Researcher: The target is a winged helix-turn-helix transcriptional regulator from a Clostridiaceae bacterium, and the binder is an 80-residue minibinder.

Target sequence: MNYKDIVIRFGKLHILRRIVHQKLTMDYPLHPGQLHLLEFISKNEGCTQAQAAKHLMITPASVALSTKRMEKSQLIEKKTDPNNLRCNKLYITEKGKKLSETLRKTFDEFDRGMFKGFEESELITLTNYLDRLIDNITDKYVLDAKNADLLSMVALRKKIETERKKESLND

Starting binder: GKDKQLNVFEGYIALEDAEEKVSQARDEAIVAAEKAEKSGDKKALKKARKLVKQYEKDLEAIRKAKKALLKLMFKPGKDQ

Where is the site?

Modeller: It covers a helical stretch of the target from K4 to I19, a patch from T59 to K68, and residues around R157. The binder's first helix runs across these, while its second helix meets target I15, L16 and I19. Every structure and outcome here is computed, and none is measured.

Researcher: Take I30Y+F74M+D79S. Binder I30 rests on target L65, F74 covers target I15 and L16, and D79 sits in a loop without steady contact.

Modeller: That is expected to hurt, so the starting binder remains the parent sequence. Y30 keeps L65 and S79 stays free, but M74 loses I15. Methionine may cover this hydrophobic surface less well than a ring.

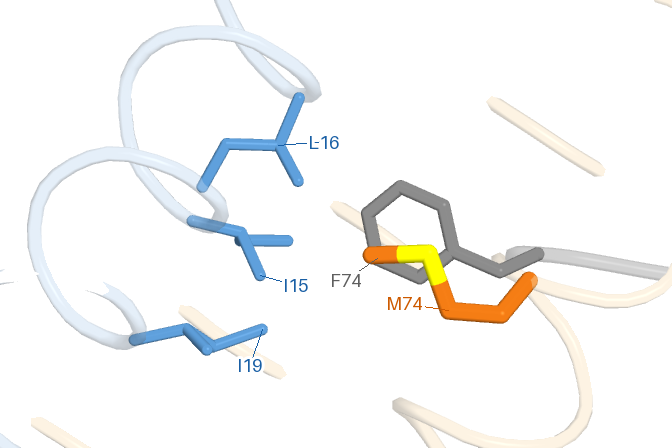
F74M near target I15, L16 and I19, with the old side chain gray, the new one orange and target residues blue. In every panel, a dashed line is a polar contact in that particular model; the description keeps to bonds found in a majority of the models.

Researcher: What about F9Y+D79E? Binder F9 lies against target G11, and D79 is free.

Modeller: Predicted binding is about the same, and neither edit is kept. Y9 still lies on G11 and E79 finds no partner, though binder I13 loses target H14. The added hydroxyl apparently offers little.

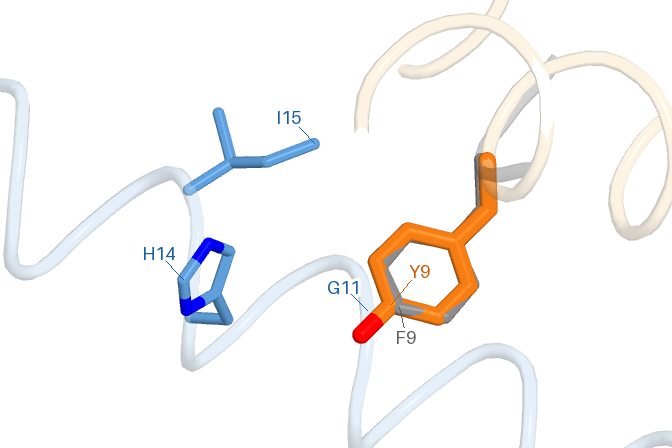
F9Y near target G11, H14 and I15.

Researcher: And E16S+D27E+I30V? Binder E16 hydrogen-bonds to target H14 and salt-bridges to R18. D27 touches target A61, S62 and L65, hydrogen-bonding to S62, and I30 meets L65.

Modeller: This variant is far less likely to bind, by the model. It has no reliable placement, so its contacts are unknown. Disturbing two polar anchors together is a plausible cause.

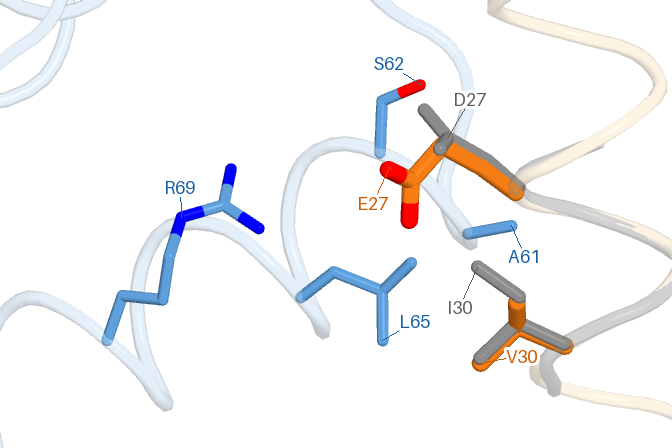
D27E and I30V, laid onto the parent's pose, near target A61, S62, L65 and R69.

Researcher: Consider E16N+E20L+Q24F. Binder E16 holds target H14 and R18, E20 pairs with target R157 and K158, and Q24 touches target T59.

Modeller: The modelled interface deteriorates sharply, again with no dependable pose. Removing two acids that face positive residues could explain it.

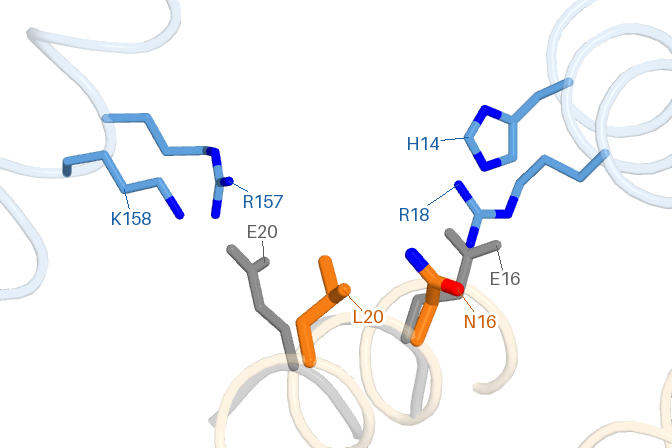
E16N and E20L, laid onto the parent's pose, near target H14, R18, R157 and K158.

Researcher: How does F9T+Q24N+L70Y fare? Binder F9 meets target G11, Q24 meets T59, and L70, on the second helix, meets I15 and I19.

Modeller: It is predicted to bind more tightly and becomes the parent sequence. T9 keeps G11, Y70 keeps only I19, and N24 adds a hydrogen bond to target S62 while retaining T59. Binder I13 gains target I15, M73 forms a backbone hydrogen bond with target K12, and K2 loses target I8. The new hydrogen bonds may contribute, but no single edit can be credited.

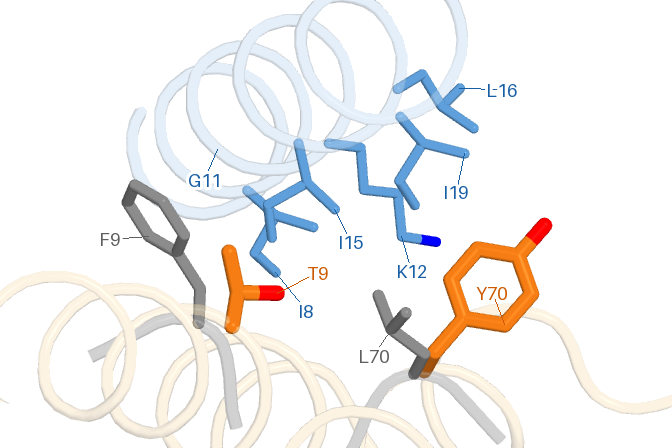
F9T and L70Y near target G11, I15 and I19.

Researcher: Now K2S+M73I. Binder K2 salt-bridges to target D5, while M73 touches target I15 and has that backbone bond to K12.

Modeller: The modelled interface improves, and both edits join the parent sequence. S2 hydrogen-bonds to D5, and I73 sits against K12, whose long carbon chain can support a hydrophobic neighbour. With a salt bridge and the backbone bond gone, the contacts don't readily explain the gain.

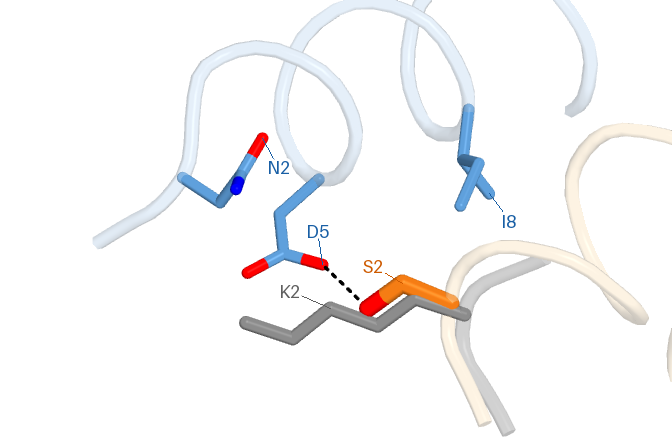
K2S near target N2, D5 and I8.

Researcher: What of L6W+E16A? Binder L6 nestles against target K4 and I8, and E16 still links H14 and R18.

Modeller: Expect this to hurt badly. W6 retains only I8, and A16 merely grazes R18. Binder E28 also loses the contact with target A61 that it has in the parent sequence. Alanine offers neither a charge nor a hydrogen-bonding side chain, and tryptophan may be too bulky.

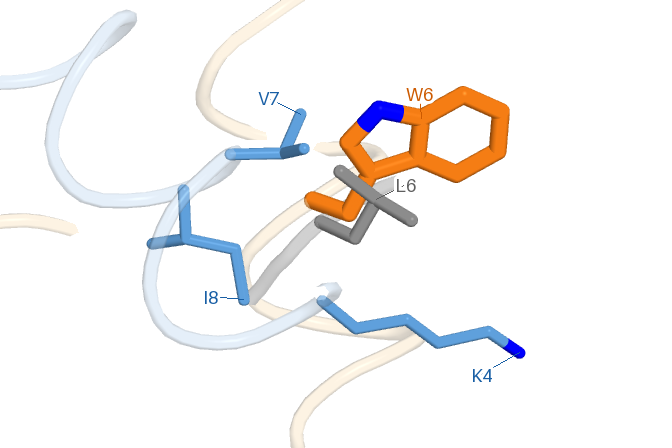
L6W near target K4, V7 and I8.

Researcher: Take E20L+I73R+F74V. Binder E20 now only brushes target R157 and K158, I73 touches K12, and F74 spans K12, I15 and L16.

Modeller: Predicted binding is much weaker. L20 and V74 have no steady partners, and R73 stays on K12, although binder Q5 gains a hydrogen bond to that lysine. Valine is probably too short to replace the ring, and arginine brings positive charge beside positive charge.

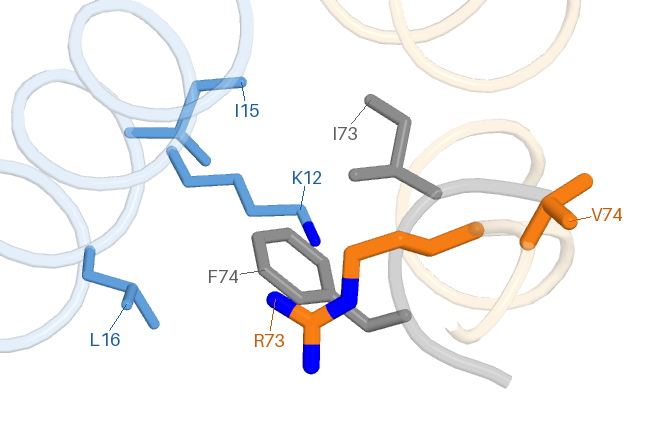
I73R and F74V near target K12, I15 and L16.

Researcher: And L6S+E28Y? Binder L6 contacts target K4 and I8, and E28 contacts target A61.

Modeller: By the model, binding becomes less likely. Y28 reaches target T59 as well as A61, but S6 keeps only I8. The lost hydrophobic bulk at position 6 may outweigh the added contact.

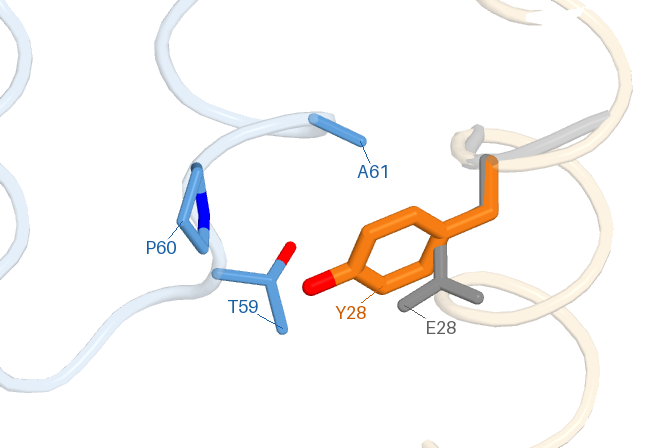
E28Y near target T59, P60 and A61.

Researcher: What happens with L6Y+E16L, at the binder's contacts with target K4 and I8, and with H14 and R18?

Modeller: The variant is predicted to bind more weakly. Y6 trades K4 for target V7, and L16 leans on R18 without the salt bridge or the H14 bond. Binder Q5 bonds to target K12, but I13 loses H14 and E28 loses A61. Leucine seems to supply the glutamate's packing without its polar grip.

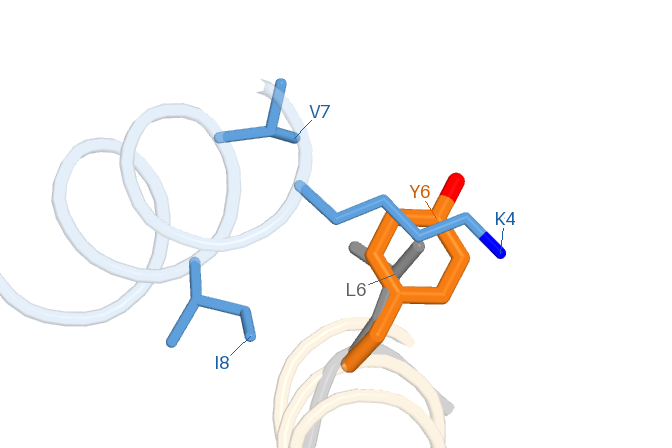
L6Y near target K4, V7 and I8.

Researcher: Consider S2N+D17Q+E20L. Binder S2 hydrogen-bonds to target D5, D17 currently salt-bridges to target R157, and E20 skims R157 and K158.

Modeller: The prediction hardly moves, so the parent sequence stays. N2 keeps the D5 bond and adds target I8, binder Q5 bonds to target K12, and Q17 and L20 have no steady contact. The acids facing R157 look dispensable, unless those gains mask a cost. This also suggests that E20L is not the main trouble in E20L+I73R+F74V.

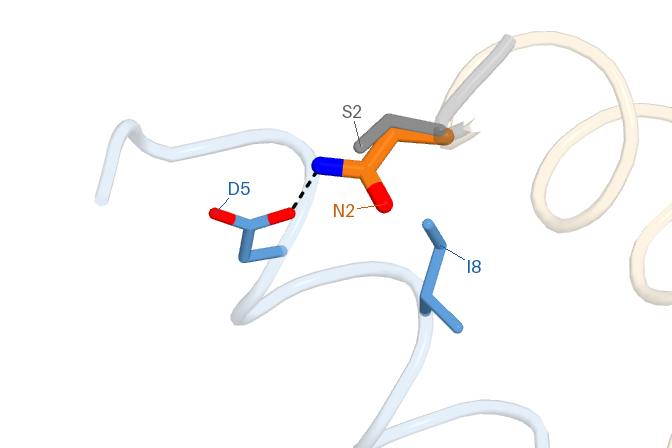
S2N near target D5 and I8.

Researcher: How about D3W+L6M+Y12F? Binder D3 salt-bridges to target K4, L6 touches K4 and I8, and Y12 lies on target I15.

Modeller: The modelled interface deteriorates greatly. M6 keeps both partners and adds target V7, F12 stays on I15, and binder Q5 bonds to target K12, but W3 has no lasting contact. With the packing preserved, the lost salt bridge is the likeliest suspect.

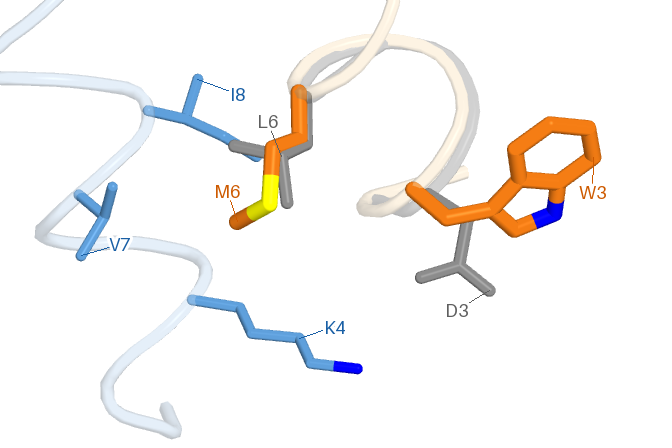
L6M and D3W near target K4, V7 and I8.

Researcher: Then D3Y+D27E? Binder D3 pairs with target K4, and D27 sits among target A61, S62 and L65, bonded to S62.

Modeller: That is expected to hurt a great deal. Y3 loses K4. E27 keeps L65 and salt-bridges to target R69, but gives up A61 and S62. Binder N24 loses T59 and S62 too, and E28 loses A61. One extra methylene may unsettle this whole patch, although the missing K4 bridge could also matter.

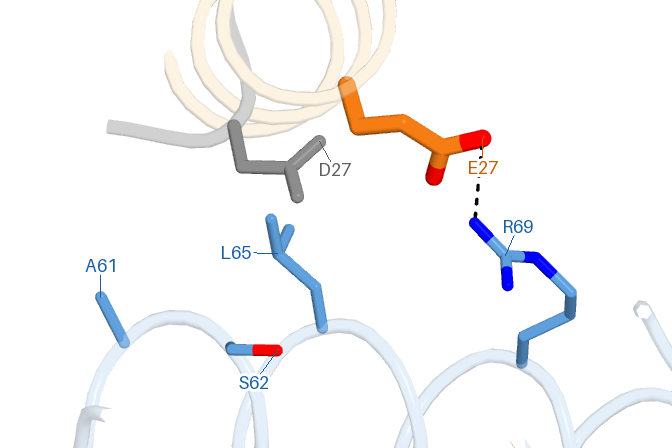
D27E near target A61, S62, L65 and R69.

Researcher: Take D3Q+T9N+F74L. Binder D3 pairs with target K4, T9 touches G11, and F74 covers K12, I15 and L16.

Modeller: It is much less likely to bind, by the model. Q3 makes a hydrogen bond to K4 in place of the salt bridge. N9 leaves G11, touching I15 and bonding to the backbone of target I8. L74 scarcely reaches L16, though binder I73 picks up I15. These new contacts apparently cannot replace the charge pair and the ring.

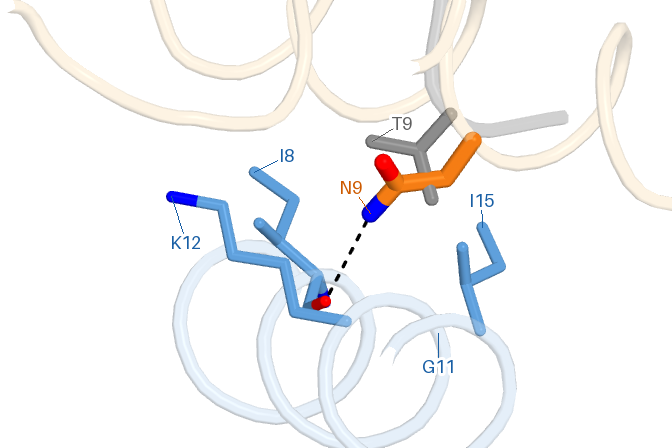
T9N near target I8, G11, K12 and I15.

Researcher: What about Y12F+D27P+E28D? Binder Y12 rests on target I15, D27 on A61, S62 and L65, and E28 on A61.

Modeller: Predicted binding falls steeply, and no trustworthy pose emerges. Proline lacks the backbone hydrogen a helix needs and cannot make aspartate's bond to S62, so D27P is a reasonable suspect.

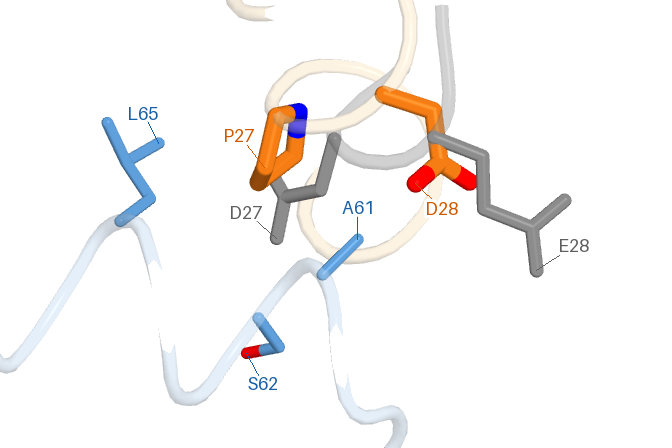
D27P and E28D near target A61, S62 and L65.

Researcher: And T9E+D27S? Binder T9 meets target G11, and D27 meets target A61, L65 and its hydrogen-bond partner S62.

Modeller: The pair is predicted to bind far more weakly. E9 keeps G11 and adds target I8, but S27 retains only A61, which binder E28 loses. Serine may be too short to bridge this patch, and a charge beside hydrophobic I8 could add a cost.

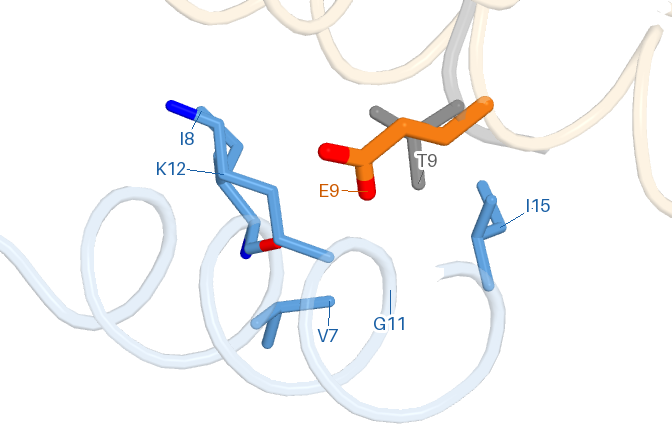
T9E near target V7, I8, G11, K12 and I15.

Researcher: Consider Y12S+E16Q+V31M. Binder Y12 covers target I15, E16 engages H14 and R18, and V31 touches A61 and L65.

Modeller: These edits are expected to hurt severely, and the model cannot place the binder with confidence. Serine would leave I15 less covered, and glutamine has glutamate's shape without its charge, so either could be responsible.

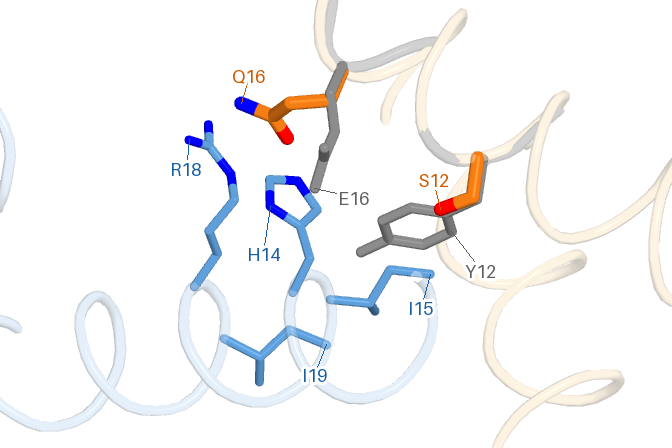
E16Q and Y12S, laid onto the parent's pose, near target H14, I15, R18 and I19.

Researcher: What does E34R+Y70F do? Binder E34 salt-bridges to target K68, and Y70 rests on target I19.

Modeller: The modelled interface deteriorates. F70 adds target I15 to I19, but R34 lies against K68, putting like charges together. That repulsion probably outweighs the extra packing.

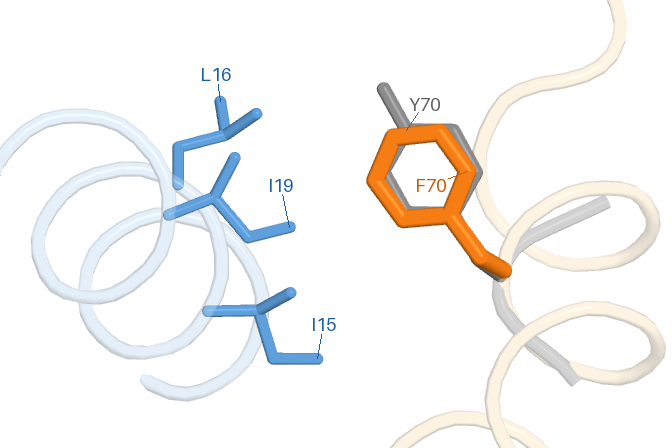
Y70F near target I15, L16 and I19.

Researcher: Which design comes out best overall?

Modeller: The parent sequence carrying K2S+F9T+Q24N+L70Y+M73I. It is predicted to bind more tightly than the starting binder, and the model is confident in its interface.

Final binder: GSDKQLNVTEGYIALEDAEEKVSNARDEAIVAAEKAEKSGDKKALKKARKLVKQYEKDLEAIRKAKKALYKLIFKPGKDQ

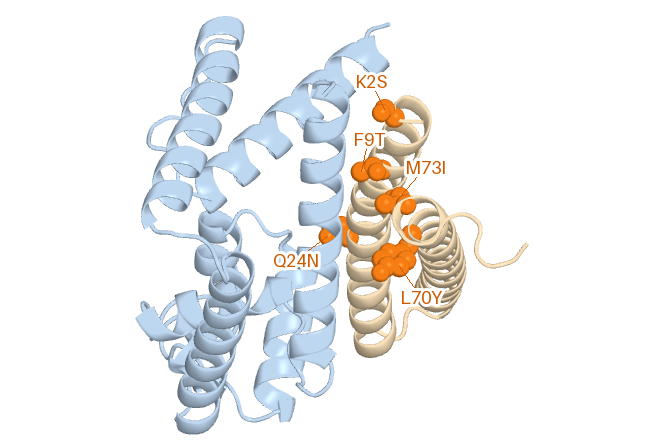
The whole final complex, with the target pale blue, the binder pale orange and side chains that differ from the start as orange spheres.

Researcher: So what does this target want from a binder?

Modeller: The predictions favor acids facing the target's positive residues: binder D3 at K4, E16 at H14 and R18, and E34 at K68. At the target's T59 to L65 patch, they favor short polar side chains, N24 and D27, both bonding to S62, with hydrophobic I30 and V31 on L65.

They also favor hydrophobic cover, with binder L6 on target K4 and I8, Y12 on I15, Y70 on I19, I73 on K12, and the F74 ring across K12, I15 and L16. Small polar S2 and T9 sit well at target D5 and G11, while binder positions 17, 20 and 79 seem tolerant.

The predictions argue against removing the charge at binder position 3 or 16, reversing it at 34, changing D27's length, putting proline in that helix, or replacing L6 or F74. Because every variant combines edits, these preferences are inferred from patterns, and no edit's effect is isolated.